The target was a DUF3263 domain-containing protein from Amnibacterium flavum.

Target sequence: MEDMLPPEELSLLTFQDTHPQHRGAKEAAIRTRFGIGSARFYQRVHSLVRRPDVVAEYPQLAFRILRLEESAEHRREERSRMRRVA

Starting nanobody (VHH), numbered sequentially along the chain: QVQLVESGGGLVQAGGSLRLSCAASGFTTDDDEFYWYRQAPGKEREWVAAITISVSLTRYADSVKGRFTISRDNAKNTVYLQMNSLKPEDTAVYYCNVNLIVNDRVTGNYWGQGTQVTVSA

Backbone model:
Amino acid sequence: MEDMLPPEELSLLTFQDTHPQHRGAKEAAIRTRFGIGSARFYQRVHSLVRRPDVVAEYPQLAFRILRLEESAEHRREERSRMRRVA
Amino acid sequence: QVQLVESGGGLVQAGGSLRLSCAASGFTTDDDEFYWYRQAPGKEREWVAAITISVSLTRYADSVKGRFTISRDNAKNTVYLQMNSLKPEDTAVYYCNVNLIVNDRVTGNYWGQGTQVTVSA
Repeated sequence: MEDMLPPEELSLLTFQDTHPQHRGAKEAAIRTRFGIGSARFYQRVHSLVRRPDVVAEYPQLAFRILRLEESAEHRREERSRMRRVA
Repeated sequence: QVQLVESGGGLVQAGGSLRLSCAASGFTTDDDEFYWYRQAPGKEREWVAAITISVSLTRYADSVKGRFTISRDNAKNTVYLQMNSLKPEDTAVYYCNVNLIVNDRVTGNYWGQGTQVTVSA
């Protein structure tokens, strides 16, 4: 199935790429620009960058967002240090 | 100065295998994103695979998934593309590409010169 990324969904990714950090004004900008709350915005971005066709079409944009998400998750998982008896 | 040098290309029969290497030098960064791209004659350059330095995050184009494996050896600063079950449609010049990352921002983008892969029927 041909599944070209719609302009709105591309805009979600480009917005996240240019505004990687969550700051107070970002929530208002997301609402104004996309008509959704920040939780929905992040859910959509999260879903989009895991689609193989999105990564194929916009590989560097998607992969950069994926890398940032994986880095944040890794930091939360520092509890795994206990397994190594550090 | 950043250098990317691809090697490992050649002529191979359909169904065969090749392993490409991209030796990188001349940079230090917090992170990076390595990519393999390819370009067949008369076609646009297309993305093939991606890998990061900090975690084993990898992604593949649908056309190569299950046949190609990207990997890296950080001690040698070298990225590999293991290509199995090669098809004539895989014939292309393969390019290594890196984005250098500092403070979550791309600070440099560099390409290698490419290595030719030819898959005969």

All structures and binding changes described here were predicted by computer, and none was measured.

## Design 1: Thr52→Leu

Predicted binding after Thr52→Leu in CDR2 was essentially unchanged. Threonine had rested against the target's Phe63 and Arg67, and leucine reached the same residues. Binder Trp47 picked up Phe63, but binder Glu33 and Leu57 both lost it. The larger side chain seemed to redistribute the packing without improving it, and the starting design remained the current lead.

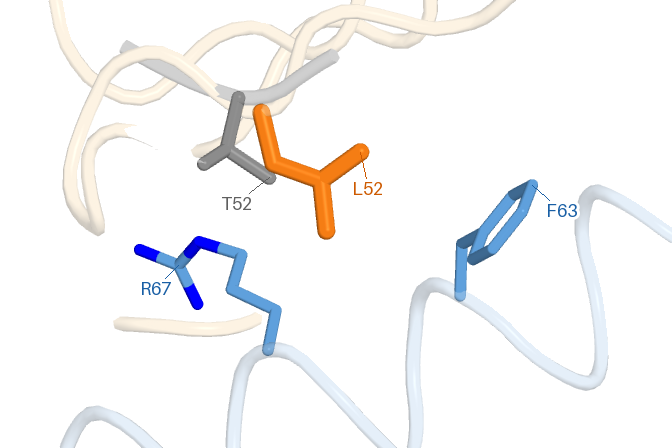
Thr52→Leu beside target Phe63 and Arg67, with the old side chain in gray, the new one in orange and target residues in blue. Throughout, dashed lines are the polar contacts of just the one model drawn; the text counts only contacts that most of the models share.

## Design 2: Arg59→Val

The modelled effect of Arg59→Val, also in CDR2, was to leave target engagement comparable to that of the current lead. Arginine had lain against target Phe63 and Leu66, while the shorter valine reached only Phe63. This suggested that neither the positive charge nor the reach to Leu66 mattered much. Arginine was retained.

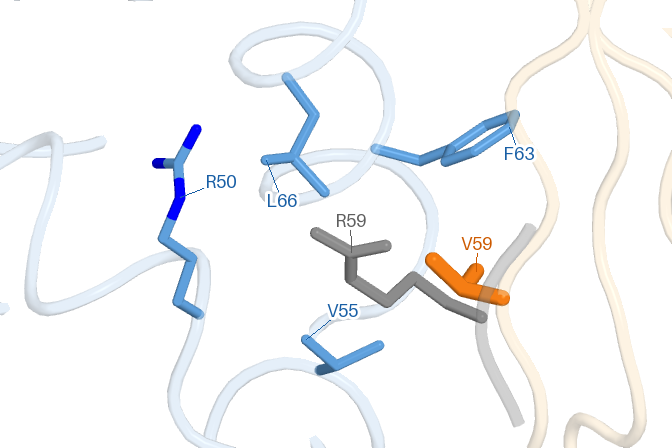
Arg59→Val with target Arg50, Val55, Phe63 and Leu66.

## Design 3: Asn99→Glu

The Asn99→Glu variant, mutated in CDR3, was predicted to bind more strongly than the current lead. Asparagine had hydrogen-bonded to target Gln60. Glutamate, longer and negatively charged, lay along both Gln60 and Arg64 and formed a salt bridge with the arginine. Meanwhile, binder Asn109 gained a hydrogen bond to Gln60, and binder Tyr37 met target Pro59.

The likely benefit was that Arg64 acquired a charge partner while Gln60 stayed well supplied with hydrogen bonds. This design became the current lead.

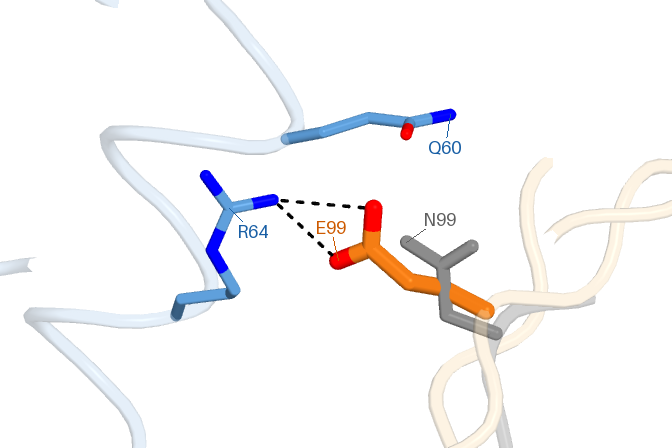
Asn99→Glu with target Gln60 and Arg64.

## Design 4: Asp104→Glu

After Asp104→Glu in CDR3, computed binding stayed about level. In the current lead, aspartate touched Pro20 and hydrogen-bonded to Gln21, both in a target loop, and formed a salt bridge with target Arg67. Glutamate preserved the salt bridge and the Pro20 contact, but exchanged the hydrogen bond for contact with Leu68. Either acid apparently served, and aspartate stayed.

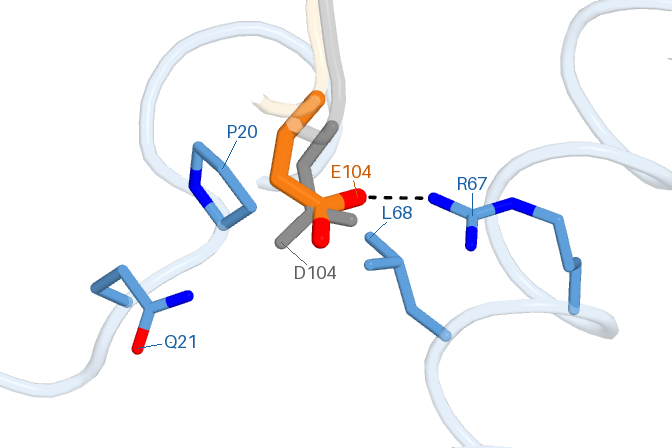
Asp104→Glu with target Pro20, Gln21, Arg67 and Leu68.

## Design 5: Ile51→Asp

Ile51→Asp in CDR2 sharply reduced predicted engagement relative to the current lead. Isoleucine had only grazed target Phe63, and aspartate made no lasting contact, so the direct loss was small. However, binder Arg59 came away from target Phe63 and Leu66, and binder Glu33 also lost Phe63, although some new contacts appeared elsewhere.

This position usually faces into the nanobody's hydrophobic core. Burying a charge there could have disturbed the support for CDR2, which would explain the large effect. The mutation was dropped.

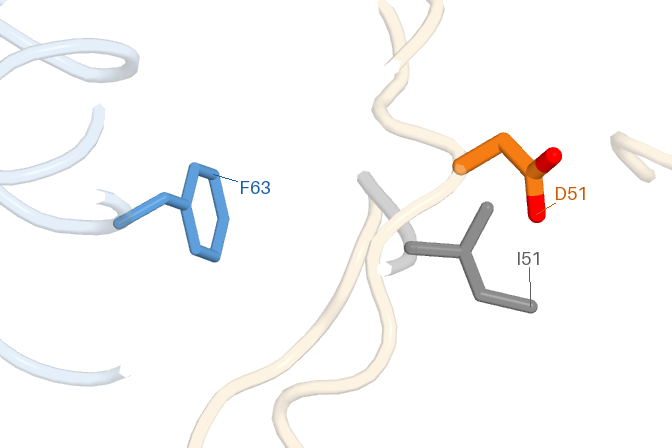
Ile51→Asp with target Phe63.

## Design 6: Glu33→Arg

With Glu33→Arg in CDR1, the modelled interaction lost a great deal of strength. Glutamate had sat against target Phe63, Arg64 and Arg67, forming a salt bridge with Arg67. Arginine still touched Phe63 and Arg67, but brought its positive charge close to that of Arg67. The salt bridge from binder Asp104 to Arg67 disappeared too. Repulsion within this arginine-rich patch was the most likely cause, and Glu33 was kept.

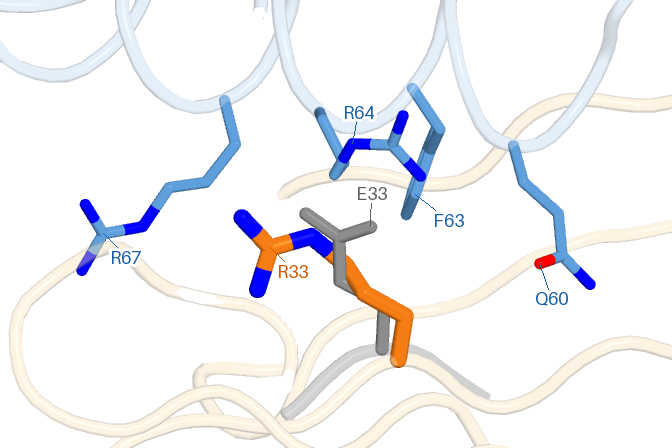
Glu33→Arg with target Gln60, Phe63, Arg64 and Arg67.

## Design 7: Ala50→Pro

Predicted binding fell after Ala50→Pro at the start of CDR2. Both residues contacted target Phe63, but with proline present, binder Glu33, Thr52 and Leu57 all lost touch with that ring, while Trp47 gained it. Proline restricts the backbone and cannot donate a backbone hydrogen bond, so it may have distorted the strand that helped cradle Phe63. The current lead stood.

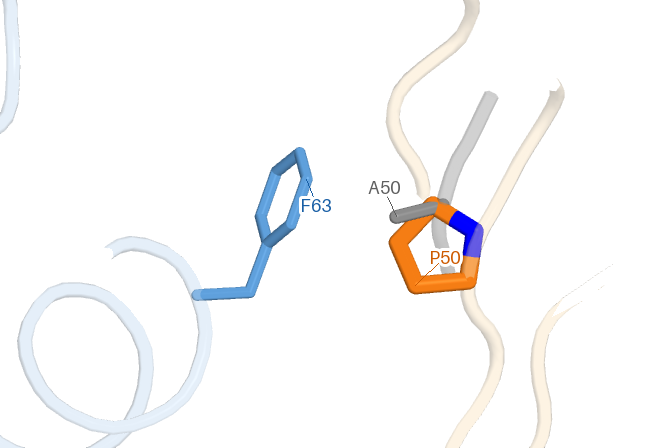
Ala50→Pro with target Phe63.

## Design 8: Val55→Leu

Val55→Leu in the binder's CDR2 lowered computed engagement compared with the current lead. Valine had only brushed target Glu70, and leucine had no consistent partner on the target. So small a change in contacts did not explain the decline. Valine was retained.

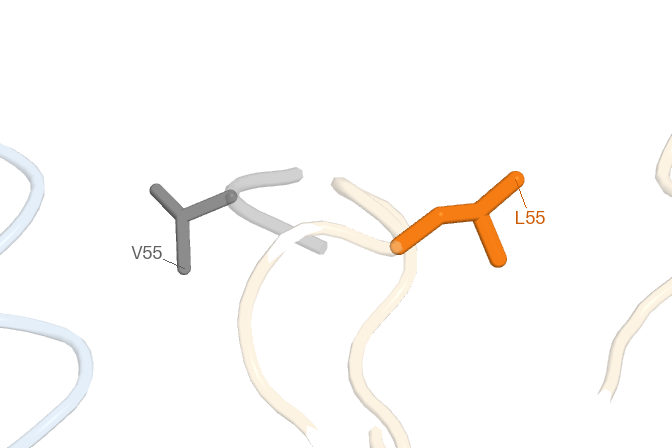
Binder Val55→Leu, with the old binder overlaid on the new pose and no target residue near enough to draw.

## Design 9: Leu57→Pro

The Leu57→Pro variant, another CDR2 change, was expected to bind more weakly than the current lead. Leucine had spanned Phe63, Leu66, Arg67 and Glu70 along a target helix. Proline held none of them, and the binder settled into a shifted pose.

Some new packing formed, but the salt bridge from binder Asp31 to target Arg67 and the hydrogen bond from binder Tyr37 to target Gln60 were lost. Removing a hydrophobic anchor and constraining the backbone could both have contributed. The mutation was set aside.

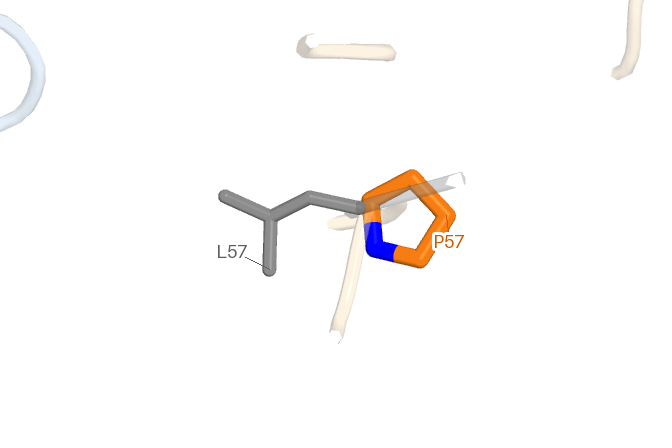
Leu57→Pro, with the old binder overlaid on the new pose and no target residue close enough to show.

## Design 10: Tyr35→Gln

Modelled binding dropped steeply after Tyr35→Gln in CDR1. The tyrosine had pressed against target Gln60 and Phe63, whereas glutamine made only glancing contact with Pro59 and Gln60. Binder Tyr37 also lost its hydrogen bond to Gln60. The broad aromatic ring probably both covered Phe63 and helped position Gln60, jobs that a flexible polar side chain could not take over. Tyr35 stayed.

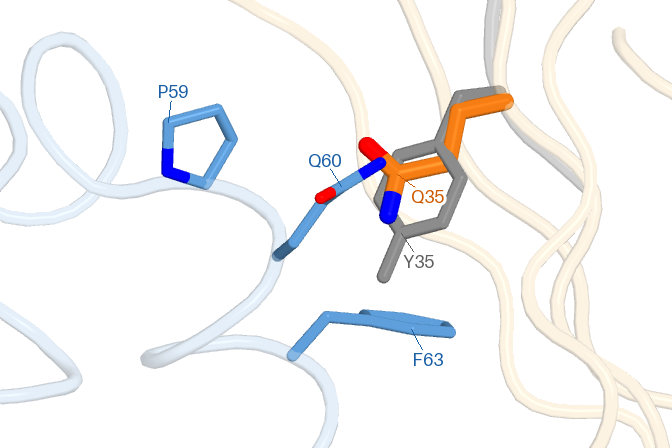
Tyr35→Gln with target Pro59, Gln60 and Phe63.

## Design 11: Leu57→Phe

Leu57→Phe left predicted engagement below that of the current lead. Phenylalanine kept leucine's contacts with target Leu66, Arg67 and Glu70, but missed Phe63. Binder Arg59 gave up Leu66 and formed a salt bridge with Glu70, which was evidently not enough to compensate. As with proline, the decline came with the loss of Phe63 at this position, suggesting that shape mattered as well as hydrophobicity. Leucine was retained.

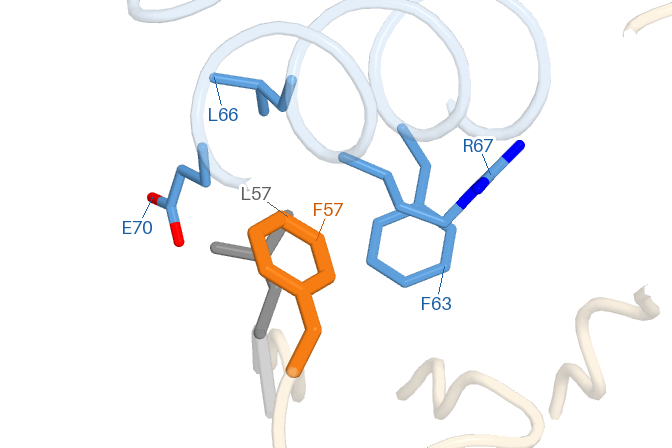
Leu57→Phe with target Phe63, Leu66, Arg67 and Glu70.

## Design 12: Asn109→His

The Asn109→His variant in CDR3 roughly matched the current lead in computed strength. Asparagine's hydrogen bond to target Gln60 gave way to a faint contact from histidine, and binder Tyr37 traded packing against Pro59 for packing against Gln60. The lost bond appeared dispensable, perhaps because binder Tyr37 and Asn97 still offered Gln60 polar partners. The current lead did not change.

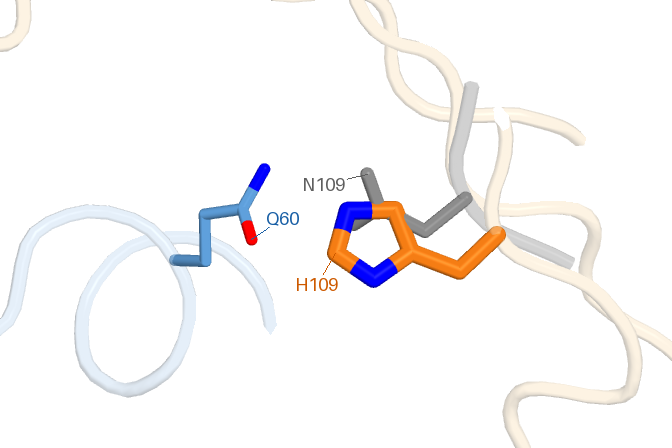
Asn109→His with target Gln60.

## Design 13: Thr52→Val

Predicted binding improved after Thr52→Val in CDR2. Valine has nearly the shape of threonine, with a methyl in place of the hydroxyl, and it touched the same target residues, Phe63 and Arg67. Binder Tyr35 gained target Pro59 and Trp47 gained Phe63, while binder Glu33 lost both Phe63 and its salt bridge to Arg67, and binder Arg59 lost Leu66.

A nonpolar group probably suited the neighboring aromatic ring better. Since leucine had brought no gain, albeit before Glu99 was present, the compact branched shape may have mattered too. This design became the current lead.

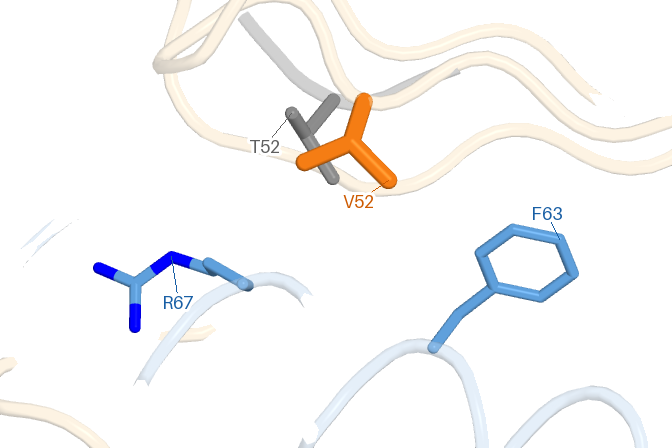
Thr52→Val with target Phe63 and Arg67.

## Design 14: Leu57→Gly

Leu57→Gly weakened modelled engagement relative to the current lead. Leucine had been covering target Phe63 and Leu66, and glycine, with no side chain, reached neither. Binder Ile53 met target Arg67, and the backbone of binder Val55 hydrogen-bonded to Glu70, but binder Val52 and Glu99 lost packing against Arg67 and Arg64, respectively. Together with the proline and phenylalanine results, this pointed to leucine's fit against Phe63 as the feature worth keeping, and it stayed.

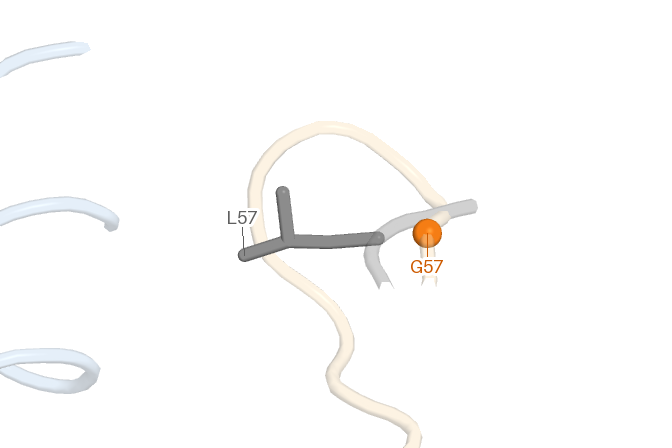
Leu57→Gly, with the old binder overlaid on the new pose and no target residue within drawing range.

## Design 15: Arg105→Leu

The Arg105→Leu variant in CDR3 was predicted to bind about as strongly as the current lead. Neither side chain engaged the target consistently, and the other contacts were unchanged. Unlike the arginine tried at position 33, this one apparently pointed away from the interface, so removing its charge made little difference. The mutation was not carried forward.

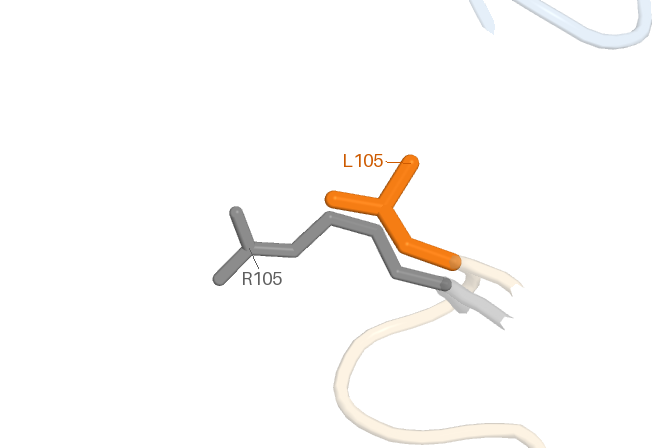
Arg105→Leu, with no target residue near enough to draw.

## Design 16: Thr28→Ile

Computed binding rose after Thr28→Ile in CDR1. Neither residue made sustained contact with the target. Elsewhere, binder Glu33 regained packing against target Phe63 and Arg67, and binder Arg59 returned to Leu66, while binder Tyr35, Trp47 and Ile101 lost Pro59, Phe63 and Arg67, respectively. A subtle change in the shape of CDR1 was possible, but these exchanges did not clearly explain the gain. This design became the current lead.

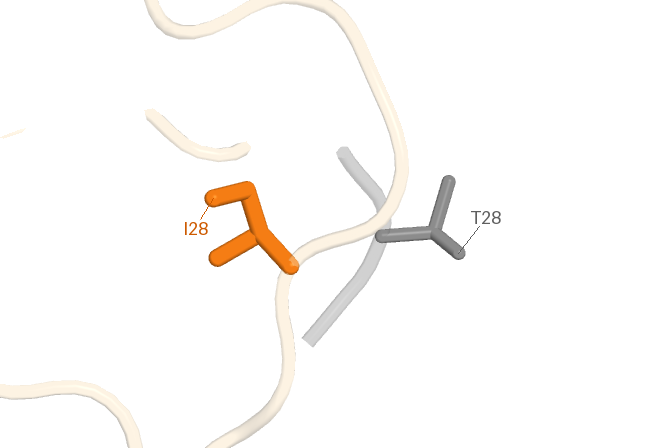
Thr28→Ile, with no target residue close enough to show.

## What the predictions favored

The best design overall combined Thr28→Ile, Thr52→Val and Asn99→Glu. It was predicted to bind far better than the starting nanobody, and its interface was modelled with confidence.

Final sequence: QVQLVESGGGLVQAGGSLRLSCAASGFITDDDEFYWYRQAPGKEREWVAAIVISVSLTRYADSVKGRFTISRDNAKNTVYLQMNSLKPEDTAVYYCNVELIVNDRVTGNYWGQGTQVTVSA

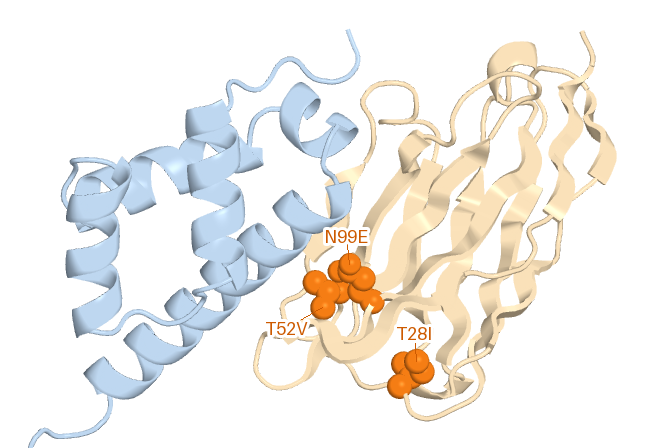
The whole final complex, with the target in pale blue, the binder in pale orange and side chains that differ from the start as orange spheres.

The predictions favored a close, largely nonpolar fit around target Phe63 and Leu66. On the binder, that meant an aromatic Tyr35, a small Ala50, a compact Val52 and a leucine at 57, with framework Trp47 covering target Val55 and Pro59 nearby. Target Gln60 took hydrogen bonds from binder Tyr37, Asn97 and Asn109, though the last was replaceable.

The target's arginines were best met with acids: binder Glu99 paired with Arg64, and either aspartate or glutamate at 104 paired with Arg67. Binder Glu33 sat against both arginines, although its salt bridge was absent from the final model. Ile28 and Val55 were also preferred on the binder for less clear reasons, while positions 59 and 105 tolerated the substitutions tried.

The changes to avoid, according to the predictions, were above all a positive charge at binder position 33, an acid in place of Ile51 and loss of the ring at 35. Proline at 50 or 57 was also disfavored, as was any tested replacement for Leu57, each of which gave up that position's contact with target Phe63.